# Fitting an antibody to the PABC domain

## The starting interface

The starting design is an antibody Fv of 226 residues, modelled lying across several helices and a connecting loop of its target, the PABC domain of the cytoplasmic and nuclear polyadenylate-binding protein of *Schizosaccharomyces pombe*. Every structure and every verdict on binding here is computed, not measured.

Target sequence: PERFTAADLAAVPEESRKQVLGELLYPKVFVREEKLSGKITGMLLEMPNSELLELLEDDSALNERVNEAIGVLQEFVD

Starting design: VH: QVQLVQSGAEVKKPGASVKVSCKASGYSLLLSIIHWVRQAPGQGLEWMGYIYPALDYTKYNEKFRGKATMTSDTSASTAYMELSSLRSDDTAVYYCARQELFTESMDYWGQGTTVTVSS VL: DIVMTQSPSTLSASVGDRVTITCKASQDIIFMLAWYQQKPGKAPKLLISDASTLQSGVPSRFSGSGSGTEFTLTISSLQPDDFATYFCQQAYSAQTTFGQGTKLEIK

In silico complex, binder last:
């Protein structure tokens, strides 16, 4: 479905919730920043699950978080 | 558990085509990238490209653009790679492999499909 | 394209030896490097991701290190099961590439 809700996440076993959220976020990160998309997604998953659910529905907020993550990763590359 | 099972060995004549399948089980094919990697006899691993079914997106190594076509059927949990206009130097083992989400390494591999092109 | 160069191409060693294989990247890939083991007739097997993270089920005698452009795979005490070909792979770029391989042979 187009929308993933808090109820949908509650149906996922606790230990699998970050993996599921990561799988949902990855394609959205991928279209924005194909390079390093796995690392960026992993950094985003450090946020609380409630905030991650909001990012899935708000592309502008997600892009801002992705830019922040890219900035952190620049310390390793440049 | 995650498993990738590929179609069986093929023997083909030059000029023919072949379509190799890679059936995924134990996870959702839709949500993961599947890479294709070839290995000519006695040679190393050569990345051919990948398909990302969730985005209907493929990326090819330029060497194989026009030679390889990667598709998927998510309802059948199967990724495919078709090689066209086969030549003898296309003789190789062809692997599919799943990309691990965060490290982007290839954590699960199919058993390989041997394609032999001979006259 | 990012070129991955392994050294040596072939390595002869005895059971119990400490073995080191090097992989150099043509540009900075931070730590996004994987190591694979391949035995004849078999698919490659992932040993190490992110330069140093050991995959579940891989013996602790395998270790990886490095960052930037130079990376090493070390087998601390070589076992008979370790005779194989080893490949590095950069996972930094979507155009992922493998090193040419290092064949580890019994001396």
């Amino acid at each position: 479905p187009e929308r993933f809700t808090a109820a949908d996440l509650a149906a996922v076993p606790e230990e699998s919730r970050k993996q599921v959220l990561g799988e949902l976020l990855y394609p959205k990160v991928f279209v924005r920043e194909e390079k390093l998309s796995g690392k960026i997604t992993g950094m985003l998953l450090e946020m609380p699950n409630s905030e991650l659910l909001e990012l899935l529905e708000d592309d502008s907020a997600l892009n801002e978080r992705v830019n922040e993550a890219i900035g952190v990763l620049q310390e390793f590359v440049d | 558990q995650v498993q990738l099972v590929q179609s069986g060995a093929e023997v083909k004549k030059p000029g023919a085509s072949v379509k190799v399948s890679c059936k995924a089980s134990g996870y959702s094919l839709l949500l993961s990238i599947i890479h294709w990697v070839r290995q000519a006899p006695g040679q190393g691993l050569e990345w051919m490209g990948y398909i990302y079914p969730a985005l209907d997106y493929t990326k090819y190594n330029e060497k194989f653009r026009g030679k390889a076509t990667m598709t998927s059927d998510t309802s059948a949990s199967t990724a495919y790679m078709e090689l066209s206009s086969l030549r003898s130097d296309d003789t190789a083992v062809y692997y599919c492999a799943r990309q691990e989400l965060f490290t982007e390494s290839m954590d699960y591999w199919g058993q390989g499909t041997t394609v032999t092109v001979s006259s | 394209d990012i070129v991955m160069t392994q050294s040596p191409s072939t390595l002869s060693a005895s059971v119990g030896d400490r073995v080191t294989i090097t992989c150099k990247a043509s540009q900075d890939i931070i730590f996004m490097l994987a190591w694979y083991q391949q035995k004849p007739g078999k698919a490659p097997k992932l040993l190490i991701s992110d330069a140093s993270t050991l995959q579940s089920g891989v013996p602790s005698r395998f270790s990886g290190s490095g960052s930037g452009t130079e990376f090493t795979l070390t087998i601390s005490s070589l076992q008979p099961d370790d005779f194989a070909t080893y490949f590095c792979q950069q996972a930094y770029s979507a155009q992922t590439t493998f090193g040419q391989g290092t064949k580890l042979e019994i001396k």

Numbering is sequential along each chain and follows no antibody scheme. Binder residues carry the prefix VH or VL.

In CDR-H2, VH Y50, Y52, L55 and Y57 gather around target F30, while VH Y50 and K59 make polar contacts with target E34. In CDR-H3, VH F102 rests against target T41, G42 and L45, and VH E104 hydrogen-bonds to target Y26, S37 and the backbone of G38. VL F31, M32 and D50 surround target K39, the aspartate forming a salt bridge, and VL I30 meets target F76 and V77.

Each variant is built on the working design, the best so far, and compared with it.

## The CDR3 loops and their neighbors

The first variant combines VH F102M in CDR-H3 with VL S93D and A94L in CDR-L3, and computed binding goes up. The flexible methionine keeps target T41 and exchanges G42 and L45 for G22. VL L94 retains alanine's contact with target E34 and also reaches target F30, while VL D93 only grazes target K35. Extra hydrophobic cover for the target's phenyl ring may help, but no single edit can be credited. All three enter the working design.

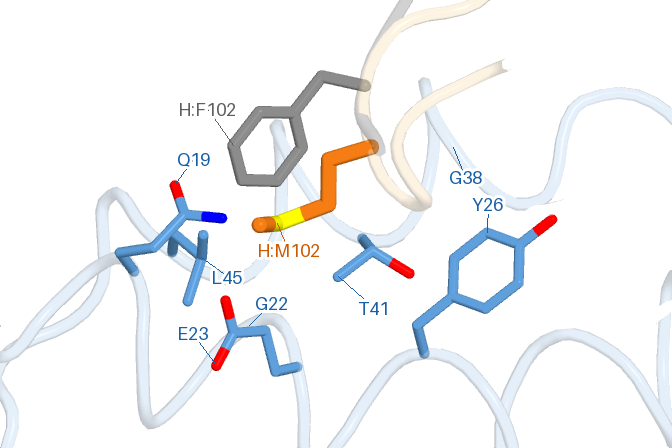
VH F102M beside target G22, Y26, T41 and L45, with the old side chain in gray, the new one in orange and target residues in blue. Only one of the repeated predictions is pictured each time, with dashes for its possible hydrogen bonds; the description keeps to bonds found in a majority of the models.

VL F31Y, in CDR-L1, is predicted to be neutral. Either ring lies against target K39, whose long aliphatic stem suits an aromatic face. The hydroxyl seems to add nothing useful, and phenylalanine stays.

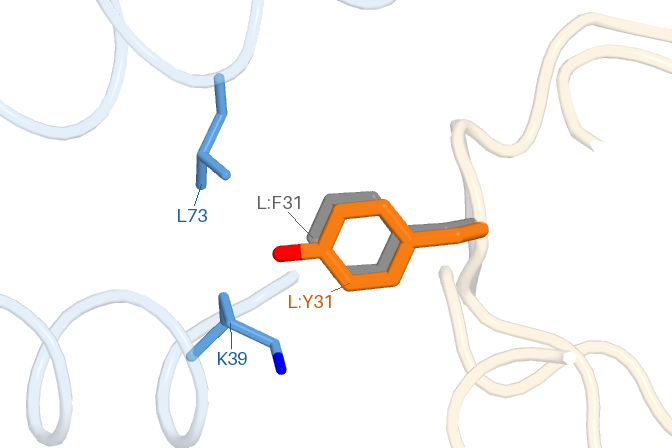
VL F31Y with target K39 and L73.

Reversing an earlier edit with VL D93S leaves computed binding about the same. Serine, like aspartate, just brushes target K35, so a negative charge near this lysine appears dispensable. The first gain therefore probably comes from VH F102M, VL A94L or both. The working design keeps VL D93.

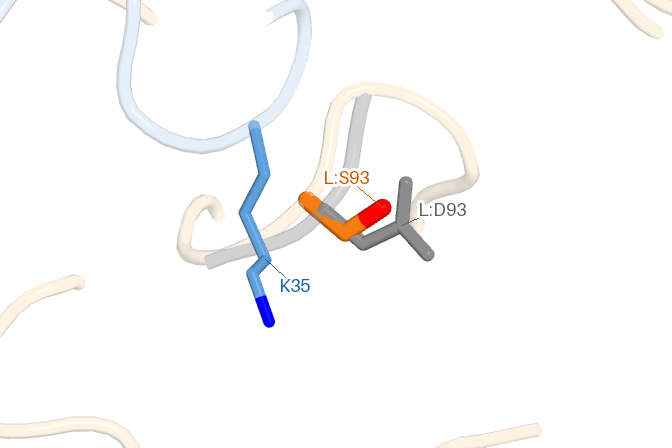
VL D93S next to target K35.

For VH Q99D, in CDR-H3, the predicted effect is neutral. Glutamine has only a marginal contact with target Y26 by this stage, and the shorter aspartate has no stable partner on the target, so there may be little to lose. Elsewhere, target E34 exchanges its salt bridge with VH K59 for a hydrogen bond with VH Y57. The edit is dropped.

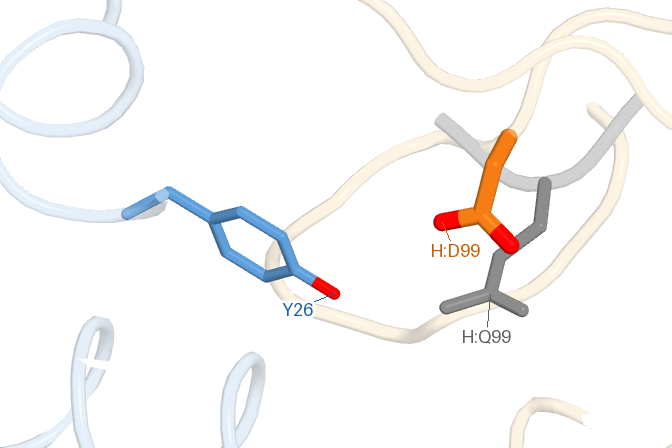
VH Q99D and target Y26.

Together, VH A54L in CDR-H2, VL M32L in CDR-L1 and VL T96A in CDR-L3 make little difference to predicted binding. VH L54 reaches target P27, which alanine does not, but VL L32 keeps only target K39 where methionine also meets L36. VL position 96 stays clear of the target. A gain and a loss may cancel, and none of the edits is kept.

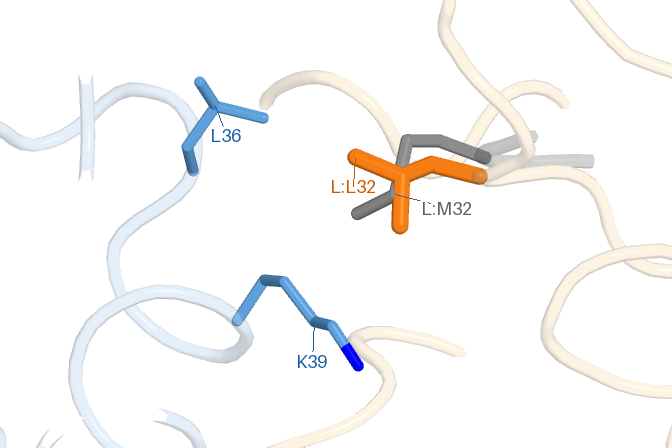
VL M32L with target L36 and K39.

With VH M102L, VL D93S and VL Q95E, all in the CDR3 loops, computed binding goes down. Leucine meets target G22 and T41 as methionine does, serine still skims target K35, and neither residue at VL position 95 engages the target. VH I33 loses target Y26, but hydrogen bonds appear elsewhere, so the contacts give no clear explanation. Because VL D93S alone is neutral, suspicion falls on the other two edits. The variant is discarded.

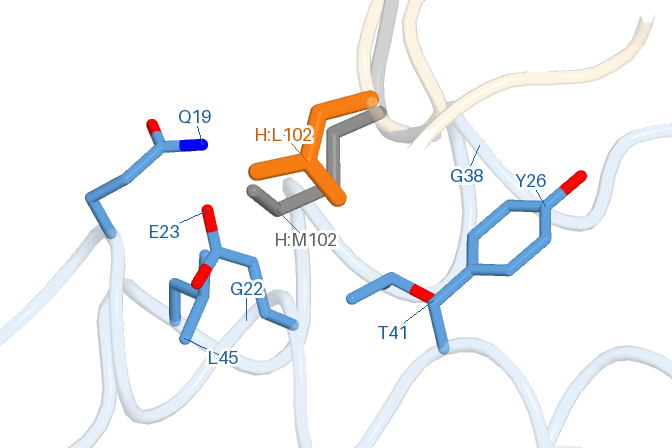
VH M102L among target G22, Y26, T41 and L45.

## The hydrophobic patches

VL I30F, in CDR-L1, is predicted to be deleterious. The ring keeps isoleucine's contacts with target L73 and V77 and adds F76. Elsewhere some contacts form, but VL L94 loses target E34, VH M102 loses target G22, and VH E104 loses a hydrogen bond to the backbone of target K39. The bulkier residue may shift the whole binder, showing how extra local contact can mislead. Isoleucine stays.

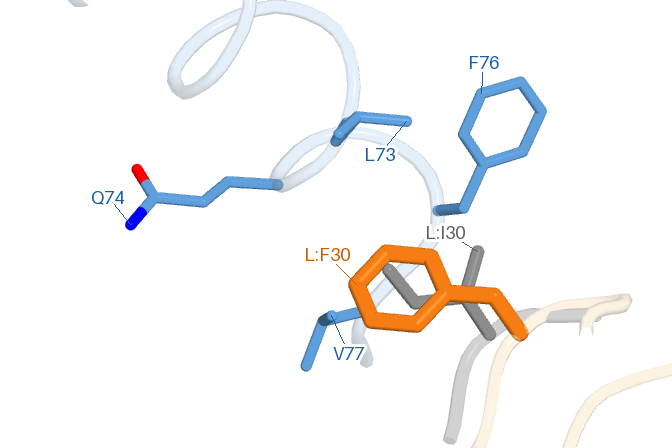
VL I30F beside target L73, Q74, F76 and V77.

Combining VH Y57M in CDR-H2, VL D28T in CDR-L1 and VL L94Y in CDR-L3 makes predicted binding weaker. VH M57 still meets target F30, but VL Y94 gives up leucine's contact with that ring and keeps only target E34. VL T28 largely withdraws from target V77, and VH M102 leaves target G22 and T41. Poorer packing at several sites is a plausible cause, though the edits cannot be separated. None is carried forward.

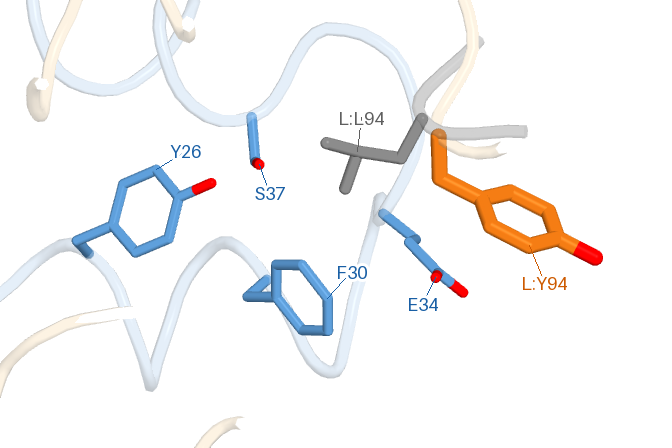
VL L94Y with target Y26, F30, E34 and S37.

The variant carrying VH Q99E, VH M102L and VL T96A is predicted to be neutral. VH E99 turns a marginal contact with target Y26 into a hydrogen bond. VH L102 exchanges target G22 for L45, keeps T41 and makes a backbone hydrogen bond to K39, while VH E104 loses its bond to that residue. Leucine thus seems tolerable at VH position 102, which points tentatively to VL Q95E in the earlier decline. The working design is unchanged.

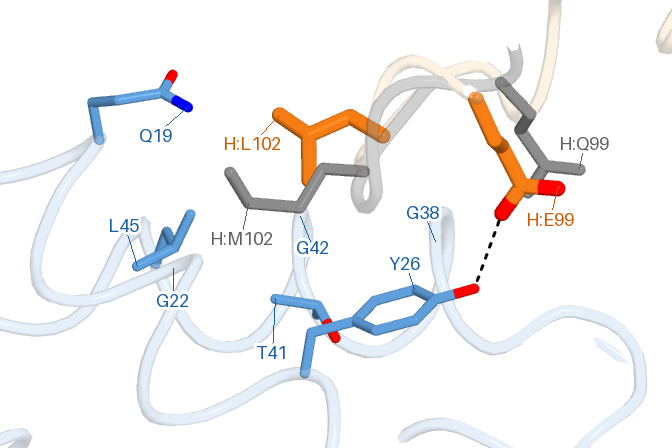
VH M102L and Q99E near target G22, Y26, T41 and L45.

Computed binding holds steady with VH Y57I. Isoleucine takes over tyrosine's contact with target F30, suggesting that an aliphatic side chain can stand in for the ring. VH I33 also gains target F30, while VL I30 loses target L73 and V77. Tyrosine is retained.

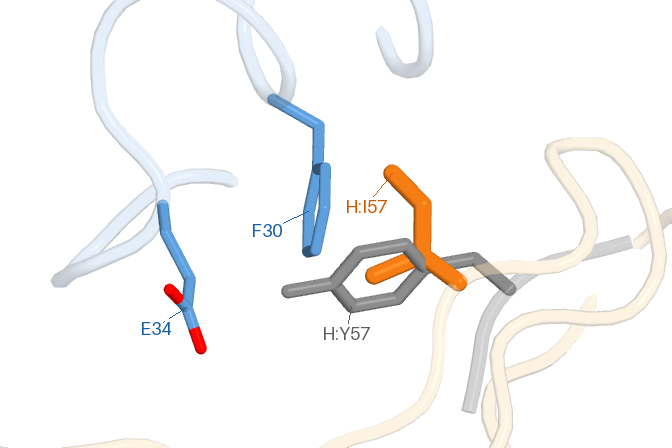
VH Y57I beside target F30 and E34.

VH M102E puts a charge in CDR-H3, and the predicted effect is neutral. Glutamate replaces methionine's contacts at target G22 and T41 with one at G42 and a backbone hydrogen bond to K39. Such a bond needs no particular side chain, which may help explain the tolerance here. Methionine stays.

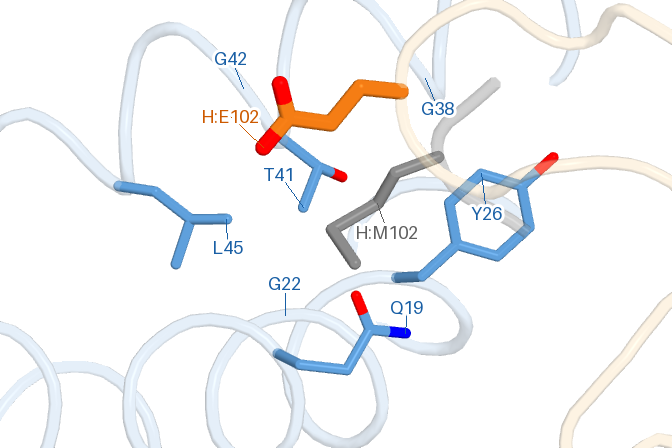
VH M102E among target G22, T41, G42 and L45.

With VH L55Y and Y57N in CDR-H2, plus VL D28Y, predicted binding is much weaker. VH Y55 keeps target P27 but exchanges F30 for V31, and the small, polar VH N57 scarcely reaches target F30 or E34. VH Y50 also loses target F30. VL Y28 stays against target V77 and adds hydrogen bonds to the backbone of V77 and D78, yet the variant is rejected. The likeliest cause is the breakup of the CDR-H2 cluster around target F30, although no edit is tested alone.

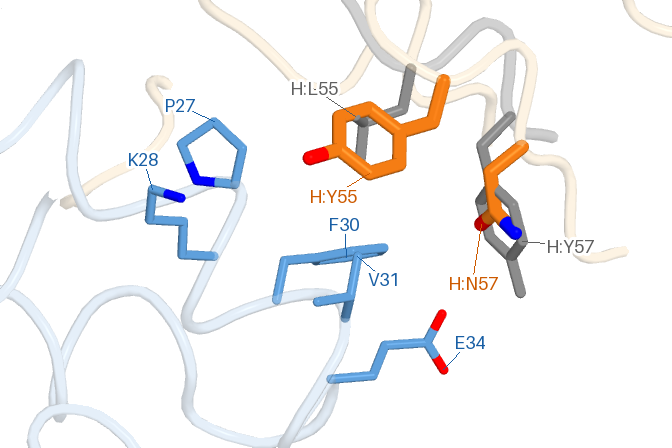
VH L55Y and Y57N with target P27, F30, V31 and E34.

## Around target E34 and along CDR-L1

VH K59S, in CDR-H2, leaves computed binding essentially unchanged. Serine cannot form lysine's salt bridge and hardly reaches target E34, but VH Y57 gains a hydrogen bond to that carboxylate. The substitute partner may compensate, or the ion pair may be worth little in competition with water. The working design keeps lysine.

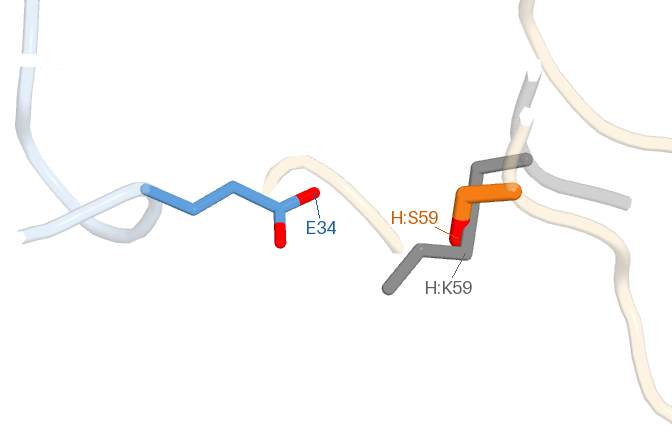
VH K59S next to target E34.

For VL I30V, the predicted effect is negative. Valine, one carbon smaller, meets target F76 in place of L73 and V77. As with phenylalanine here, VL L94 loses target E34 and VH E104 loses its bond to the backbone of target K39. Since both a larger and a smaller residue fare worse, isoleucine's size and shape may help seat the binder, and it remains.

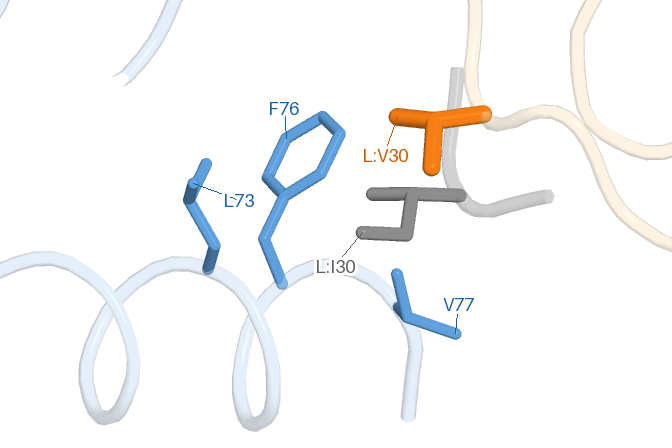
VL I30V beside target L73, F76 and V77.

VH Y50H, in CDR-H2, is predicted to be slightly beneficial. The smaller histidine gives up tyrosine's contact with target F30 and its hydrogen bond to target E34, which it only grazes. The VH K59 salt bridge also goes, while VH Y57 now lies against target E34 and hydrogen-bonds to it, and VL Y92 gains target V77. Histidine may leave its neighbors room to settle, but the contacts do not clearly explain the small gain. The edit joins the working design.

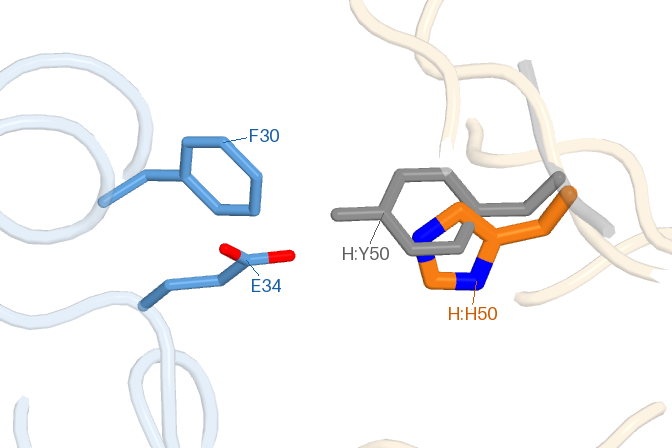
VH Y50H with target F30 and E34.

With VL M32V, in CDR-L1, predicted binding is stronger. Methionine in the current working design meets only target L36, whereas valine meets both L36 and K39. A compact, branched side chain may fit better against the leucine and the lysine's stem, and it has less flexibility to lose. The edit is kept.

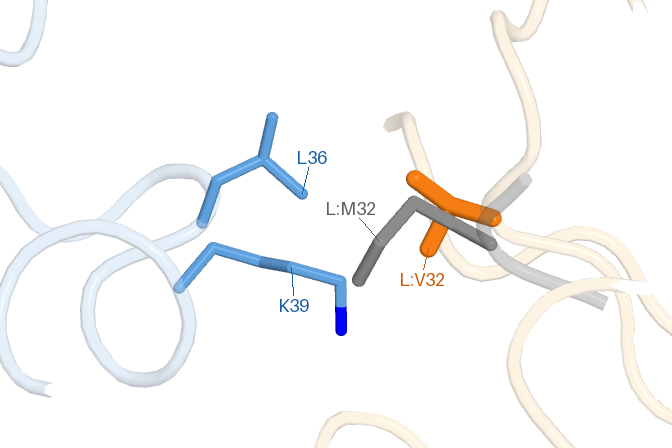
VL M32V beside target L36 and K39.

## The complete interface

The best design overall carries VH Y50H and F102M with VL M32V, S93D and A94L. Its predicted binding is much stronger than that of the starting design, and its interface is modelled with confidence.

Final design: VH: QVQLVQSGAEVKKPGASVKVSCKASGYSLLLSIIHWVRQAPGQGLEWMGHIYPALDYTKYNEKFRGKATMTSDTSASTAYMELSSLRSDDTAVYYCARQELMTESMDYWGQGTTVTVSS VL: DIVMTQSPSTLSASVGDRVTITCKASQDIIFVLAWYQQKPGKAPKLLISDASTLQSGVPSRFSGSGSGTEFTLTISSLQPDDFATYFCQQAYDLQTTFGQGTKLEIK

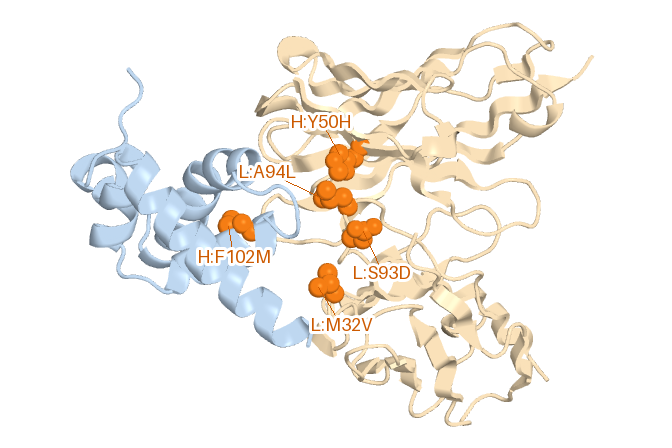
The whole final complex, with the target in pale blue, the binder in pale orange and side chains that differ from the start as orange spheres.

## What this target wants from a binder

The predictions favor hydrophobic cover over target Y26, P27 and F30, supplied by VH Y52, L55, Y57 and L101. Tyrosine or isoleucine serves at VH position 57. The combination most to avoid includes a small polar residue there and a bulky ring at VH position 55.

Around target L36 and K39, they favor compact valine at VL position 32, alongside an aromatic residue at VL position 31. The VL D50 salt bridge, the VL Y92 ring and the hydrogen bonds from VH E104 to the target backbone also support this region, though none is tested by an edit. Near target F76 and V77, isoleucine is preferred at VL position 30, and phenylalanine and valine are best avoided.

Near target E34, histidine has a slight edge over tyrosine at VH position 50, and the salt bridge appears optional. Grouped edits suggest, with less certainty, keeping leucine at VL position 94 and avoiding glutamate at VL position 95. VH positions 99 and 102 and VL position 93 look tolerant. Overall, the predictions favor nonpolar side chains of well-matched size over added bulk or added charge.